Client: The target is SsgA, a Streptomyces sporulation and cell division protein: MPQHPVAPLPAPRVLTRPMAMELLTPDVAVRIDTTVGYDSRDPHALSIAFHLLGEDTVVWRVDREMILTGSLQPAGDGEVRLRPAPDGGLLLRLGRAGQRAVVRCEQEALGRFVRDTFVLVPQGTEERHIDWGPLLASLRR

The starting nanobody, numbered sequentially along its chain, is: QVQLVESGGALVQPGGSLRLSCAASGFTFSSYDMRWYRQAPGKEREWVAGMLPGGFFSSYEDSVKGRFTISRDDARNTVYLQMNSLKPEDTAVYYCNVNIRREYWGQGTQVTVSS

Computed backbone of the complex, before any changes:
């Protein structure tokens, strides 16, 4: 897919924010620390890093618009599903068959982070931040 | 006491327009997502549209995109649904909804689209 003249990519922008969430088990809700991140080079997605006991970190990539939609009504399928919690929070169901987790977070906190990502990369401008160079280079080899 | 009261439902011809209102009270309206649902006879209630606080973001069920517009007036504690290009398939009771530790519903307003 040839590209005509390529404008210079905007400088990368990165946001990170610590955020506490709750891992829901059948018996209890367990507080879990996370880092929510956004990198304009991957403009459609947030990263959610779950900091587990013993130095383990599990990172999930979640579409930033799906988070907003999931605040209003159930959204997603497969590995990532979001929906409003009965108590007014946001529920994230993560994983595939054999290993699934349900995490609750404060909708306002995550929603505010998502809003901040739209300040950096406004909705509808995401393609300006995507570097097609690696794909084009791989095609030449 | 959370209360939601829908109004504006009517009988309209296909292609017509209608604006629904939902007056809310008993909570800090500006702090919550507001949603519209509908239920056609013999069908389950389905989500139609929703809007985040402050009107920052709205989303629509695929079948109504481009025809329906949700809006809110935080000064009047009211959420609206502007419905254009109405189709017989839009015939339903329309409900306003908010979740404040549990779901709250209005009593609904009937929209009938018939030639």
């Amino acid at each position: 897919m040839p590209q005509h003249p390529v404008a210079p990519l905007p400088a990368p922008r990165v946001l990170t924010r610590p955020m506490a969430m709750e891992l829901l088990t059948p018996d209890v809700a367990v507080r879990i620390d996370t880092t929510v991140g956004y990198d304009s080079r991957d403009p459609h997605a947030l990263s959610i890093a779950f900091h587990l006991l013993g130095e383990d970190t599990v990172v999930w990539r979640v579409d930033r618009e799906m988070i907003l939609t999931g605040s209003l009504q159930p959204a997603g399928d497969g590995e990532v599903r979001l929906r409003p919690a009965p108590d007014g929070g946001l529920l994230l169901r993560l994983g595939r068959a054999g290993q699934r987790a349900v995490v609750r977070c404060e909708q306002e906190a995550l929603g505010r982070f998502v809003r901040d990502t739209f300040v950096l990369v406004p909705q509808g401008t995401e393609e300006r931040h995507i570097d097609w160079g690696p794909l084009l280079a791989s095609l030449r080899r | 006491q959370v209360q939601l009261v829908e109004s504006g439902g009517a009988l309209v011809q296909p292609g017509g327009s209608l604006r629904l209102s939902c007056a809310a009270s008993g909570f800090t309206f500006s702090s919550y997502d507001m949603r519209w649902y509908r239920q056609a006879p013999g069908k389950e209630r389905e989500w139609v549209a929703g809007m985040l606080p402050g009107g920052f973001f709205s989303s629509y069920e695929d079948s109504v995109k481009g025809r329906f517009t949700i809006s809110r007036d935080d000064a009047r504690n009211t959420v609206y649904l502007q419905m254009n290009s109405l189709k017989p398939e839009d015939t339903a009771v329309y409900y306003c909804n908010v979740n404040i530790r549990r779901e709250y519903w209005g009593q609904g307003t009937q929209v009938t689209v018939s030639s």

Consultant: All structures and binding effects here are computer predictions, not laboratory measurements.

Client: What do N99->I and R101->K do together in the binder's CDR3?

Consultant: They are expected to help, and this variant becomes the baseline. N99 hydrogen bonds to the backbone of target P86, whereas I99 only brushes the target from P84 to G88. Binder residue 101 grazes P86 and D87 either way. These contacts don't explain the gain, and neither edit can be credited alone.

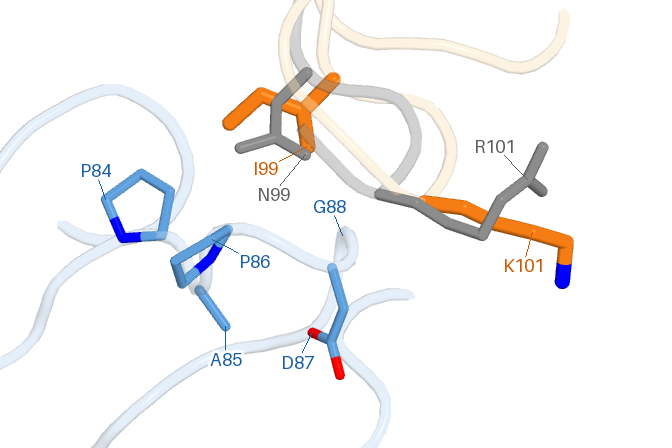
N99->I and R101->K beside target P84 to G88, with old side chains gray, new ones orange and target residues blue. Each close-up shows one of several predicted models, with close polar atoms joined by dashes; the text goes by what most predictions agree on, which may be fewer bonds.

Client: What about F56->W in CDR2?

Consultant: That is expected to help, so W56 joins the baseline. Both rings rest against the target's helical residues L68, R115 and F118. The larger indole probably covers this patch more fully, including the long side chain of R115.

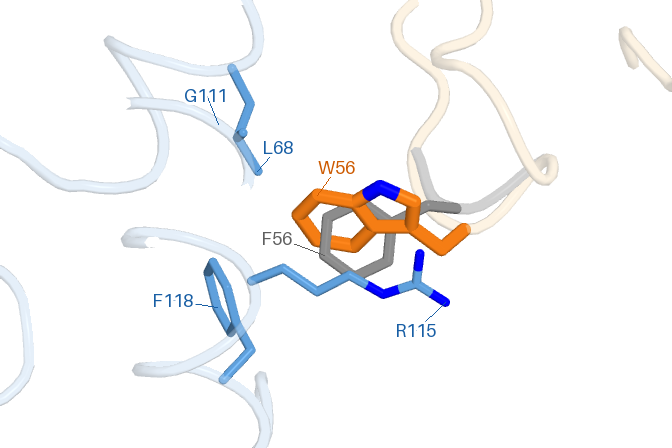
F56->W with target L68, G111, R115 and F118.

Client: And next door, F57->M?

Consultant: It is expected to hurt badly, and the baseline keeps F57. That ring lies against target L68, T69 and L72, but with methionine there is no reliable predicted complex. A flexible chain may be a poor substitute for a flat, rigid ring.

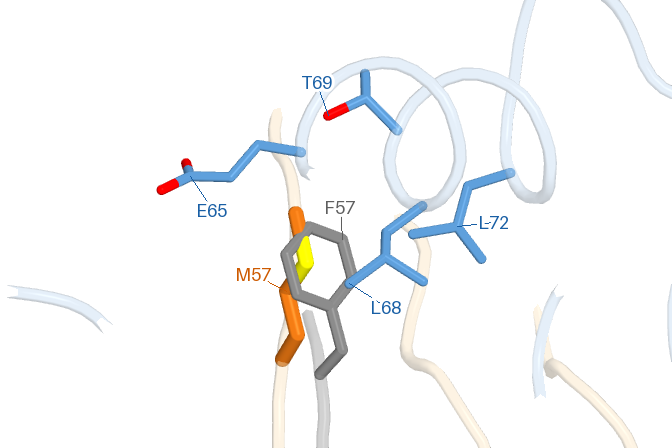
F57->M with target E65, L68, T69 and L72.

Client: How does L52->H fare, also in CDR2?

Consultant: This edit is expected to hurt, so L52 stays. Histidine keeps leucine's contacts with target L68 and L72 and adds hydrogen bonds to S71 and the L68 backbone, while binder F57 loses touch with T69. The new bonds may not repay the cost of burying a polar ring against leucines.

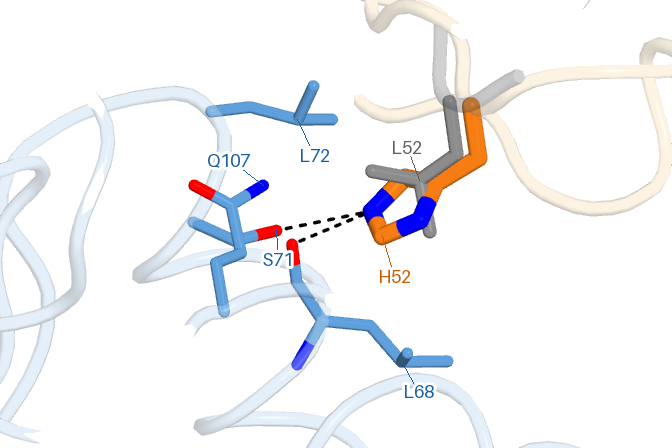
L52->H with target L68, S71, L72 and Q107.

Client: Suppose D33->Q in CDR1 is combined with W56->E.

Consultant: The pair is expected to hurt severely and is dropped. In the baseline, D33 touches target L72 and W56 covers L68, R115 and F118; the variant cannot be placed with confidence. Swapping a large ring for a charge is a plausible cause, but this variant doesn't separate the edits.

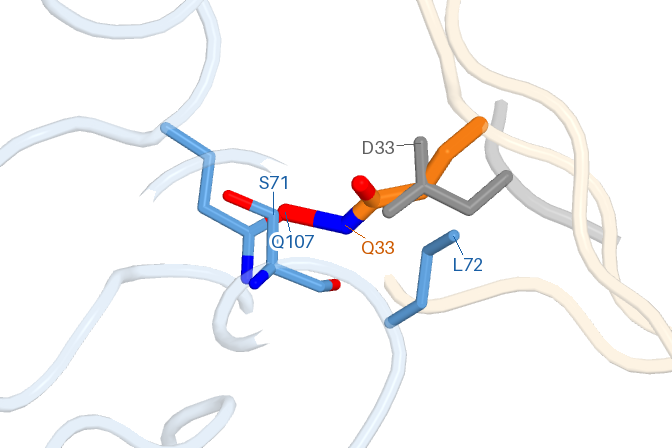
D33->Q with target S71, L72 and Q107.

Client: What happens with D33->W?

Consultant: It is expected to hurt a great deal, and D33 remains. Tryptophan extends the contact from target L72 to S71 and Q107, even hydrogen bonding to Q107. The added contacts don't account for the loss, though the site may accommodate such bulk poorly.

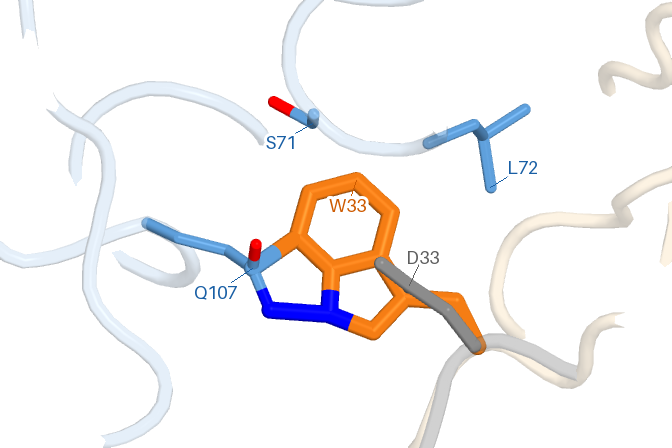
D33->W with target S71, L72 and Q107.

Client: Back in CDR2, what about F57->L?

Consultant: Leucine is expected to hurt sharply, leaving the baseline as it is. Where F57 sits on target L68, T69 and L72, the variant yields no dependable binding arrangement. As with methionine, hydrophobicity alone seems insufficient.

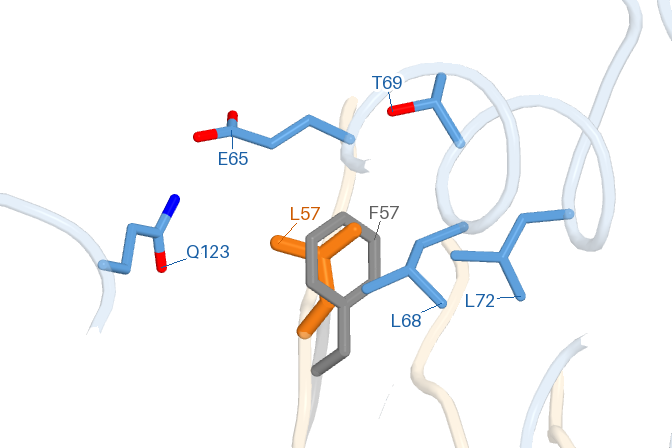
F57->L with target E65, L68, T69, L72 and Q123.

Client: And W56->F together with R102->K in CDR3?

Consultant: Together they are expected to hurt, so neither is kept. F56 meets the same target residues as W56, namely L68, R115 and F118, and binder residue 102 only skims P86 before and after. The smaller ring is the likelier cause, since it undoes the earlier F56->W gain.

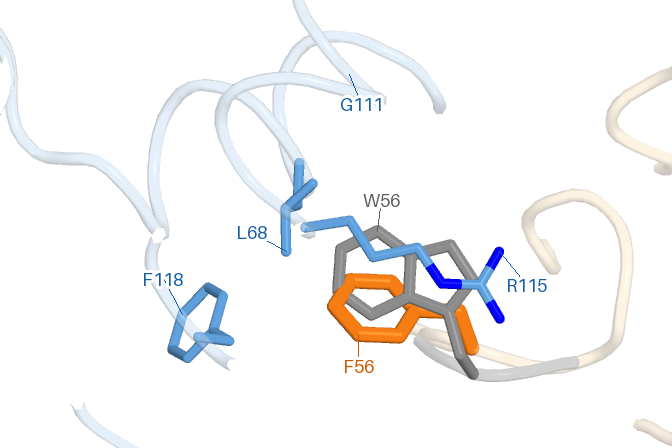
W56->F with target L68, G111, R115 and F118.

Client: What does L52->F do?

Consultant: It is expected to make little difference, and the baseline retains leucine. Phenylalanine keeps the contacts with target L68 and L72 and also reaches S71. Given the histidine result, nonpolar character seems to matter more here than exact shape.

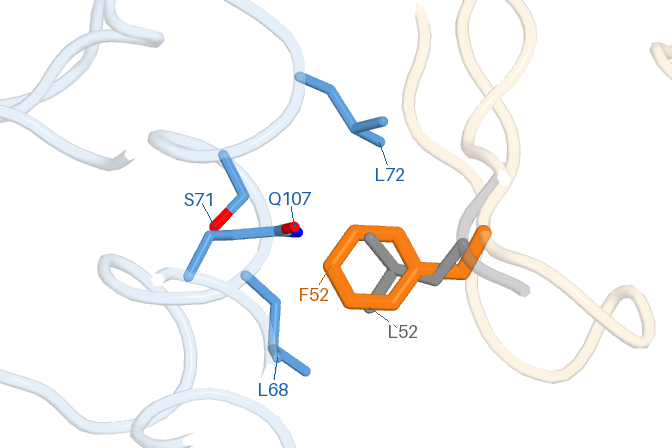
L52->F with target L68, S71, L72 and Q107.

Client: How about D33->N?

Consultant: Asparagine is expected to help and enters the baseline. It still touches target L72 and adds a hydrogen bond to the S71 backbone. Meanwhile, binder R35 gives up its own bond to that backbone, and binder L52 loses contact with L68. The amide probably suits the spot because, at about the same size as aspartate, it sheds the charge and can donate to a backbone carbonyl.

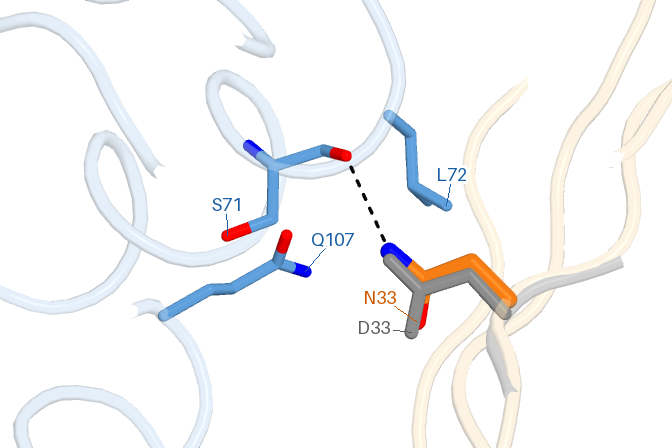
D33->N with target S71, L72 and Q107.

Client: What is the prediction for F57->W?

Consultant: The expected effect is roughly neutral, so F57 stays. Tryptophan keeps target L68 but trades T69 and L72 for E65, F118 and Q123. A different aromatic ring apparently finds comparable packing nearby.

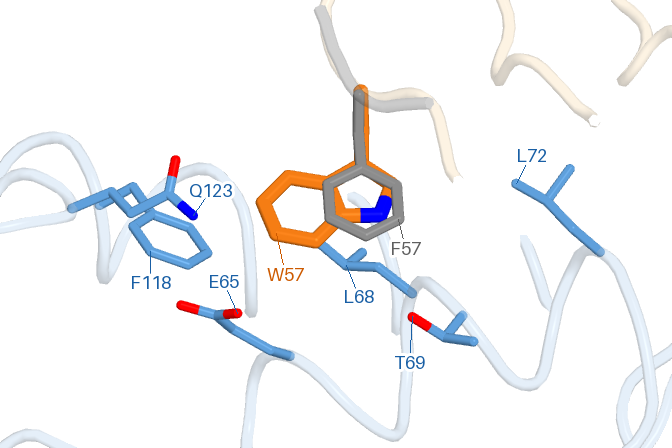
F57->W with target E65, L68, T69, L72, F118 and Q123.

Client: And I99->L in CDR3?

Consultant: This one is expected to help, and the baseline takes L99. In the outgoing baseline I99 rests on target G88, whereas leucine lies along the strand residues P84, A85 and P86. Binder I100 also gains a backbone-to-backbone hydrogen bond with target D87, and binder K101 forms a salt bridge to D87. Moving the side chain's branch point outward may let the whole loop settle against the target.

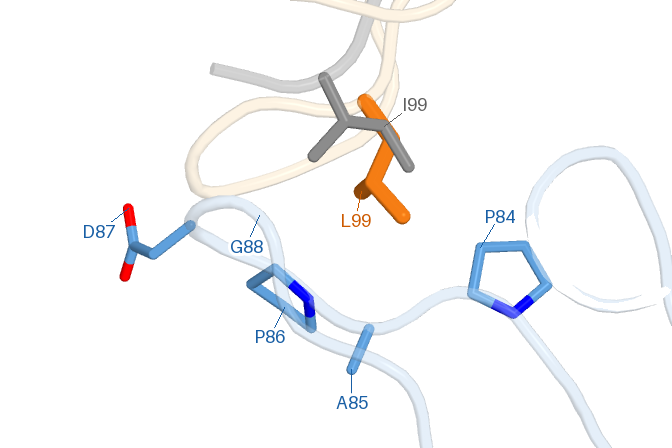
I99->L with target P84 to G88.

Client: What follows from F57->P?

Consultant: It is expected to hurt heavily and is not adopted. F57 now spans target E65, L68, T69 and L72, while proline meets L68, R115 and F118, the patch W56 normally covers. On the binder, W47 gains contact with target L72, L52 regains L68, and S59 hydrogen bonds to T69. However, W56 loses L68, L99 loses A85, and I100 loses its bond to D87. Removing the aromatic ring and constraining the backbone seems to shift the whole interface.

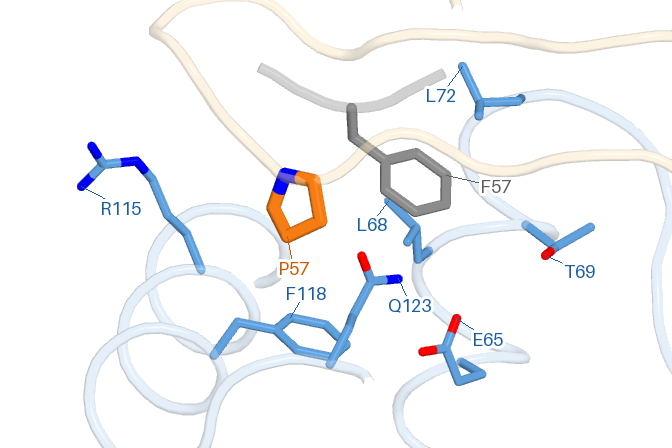
F57->P with target E65, L68, T69, L72, R115, F118 and Q123.

Client: And F57->A?

Consultant: Alanine is expected to hurt, so the baseline holds. Of the ring's target partners, only L68 remains. Binder S59 gains a hydrogen bond to T69, but W56 loses target F118. The missing ring probably explains the loss, although the contacts don't show why alanine does less harm than leucine or methionine.

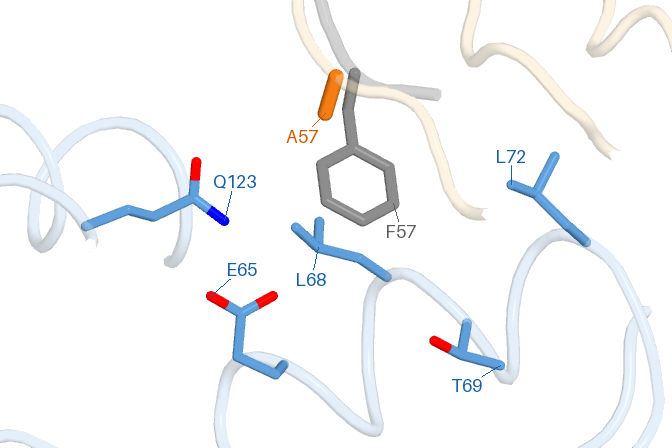
F57->A with target E65, L68, T69, L72 and Q123.

Client: What does W56->E do by itself?

Consultant: It is expected to hurt greatly, and W56 stays. The packing against target L68, R115 and F118 shrinks to a glancing contact with R115. An opposite charge near that arginine apparently cannot replace a broad ring. This edit could thus account for the earlier result with D33->Q, leaving glutamine's own effect unknown.

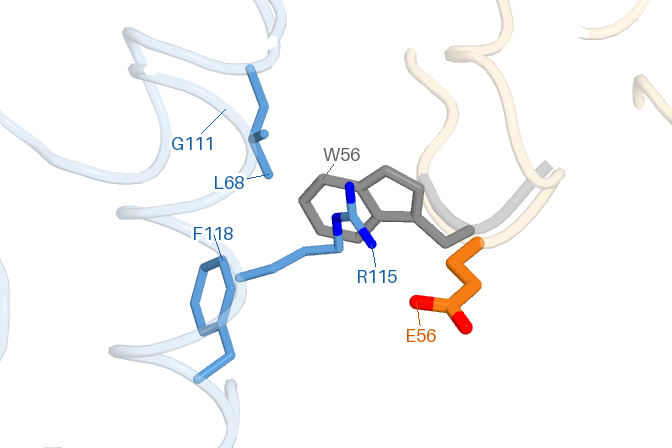
W56->E with target L68, G111, R115 and F118.

Client: How do F57->L and L99->H fare together?

Consultant: The combination is expected to hurt badly and is set aside. In the baseline, F57 covers target E65, L68, T69 and L72, and L99 covers P84 to P86, but the variant has no trustworthy predicted placement. F57->L was already very damaging alone, so this says little about histidine.

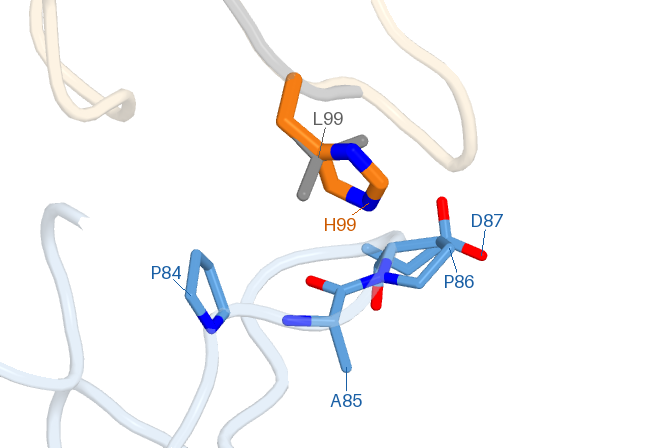
L99->H, with the variant laid onto the baseline's pose, beside target P84 to D87.

Client: What about W56->F with K101->R?

Consultant: These edits are expected to hurt substantially, and neither is carried forward. F56 keeps target L68 and R115 but loses F118. R101 merely grazes target P86 and D87, without the salt bridge that K101 makes to D87. Both CDR2 and CDR3 lose a contact, so the blame cannot be apportioned.

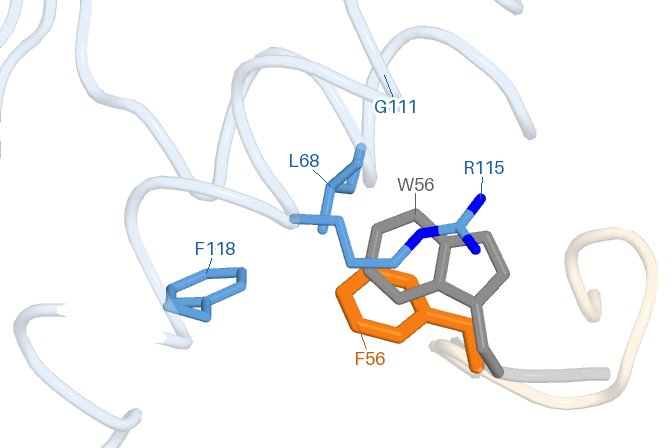
W56->F with target L68, G111, R115 and F118.

Client: Which design comes out best overall?

Consultant: The baseline carrying D33->N, F56->W, N99->L and R101->K relative to the start. It is predicted to bind far better than the starting nanobody, with a confidently modelled interface.

Its sequence is: QVQLVESGGALVQPGGSLRLSCAASGFTFSSYNMRWYRQAPGKEREWVAGMLPGGWFSSYEDSVKGRFTISRDDARNTVYLQMNSLKPEDTAVYYCNVLIKREYWGQGTQVTVSS

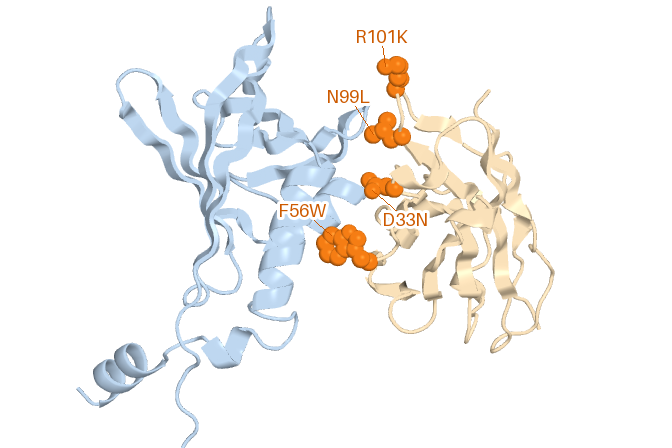
The final complex, with the target pale blue, the binder pale orange and side chains that differ from the start as orange spheres.

Client: So what does this target want from a binder?

Consultant: The predictions favor aromatic rings in CDR2 against the target's helices. Tryptophan is preferred at binder position 56, over L68, R115 and F118. Position 57 takes phenylalanine, over E65, L68, T69 and L72, or tryptophan about equally well. Position 52, beside target L72, suits a nonpolar leucine or phenylalanine.

In CDR1 they favor a small neutral amide at 33, which in the final model hydrogen bonds to target Q107 and the S71 backbone. Binder R35 bonds to the L72 backbone and framework W47 rests on target Q73, though no variant tests either.

In CDR3 they favor leucine at 99 along target P84 to P86, with the I100 backbone and K101 both engaging target D87, although lysine's own contribution is never isolated.

The predictions argue against glutamate at 56, nonaromatic residues at 57, histidine at 52 and tryptophan at 33. Those last two add hydrogen bonds and still fare worse, so choose side chains for their fit to the site rather than for extra contacts.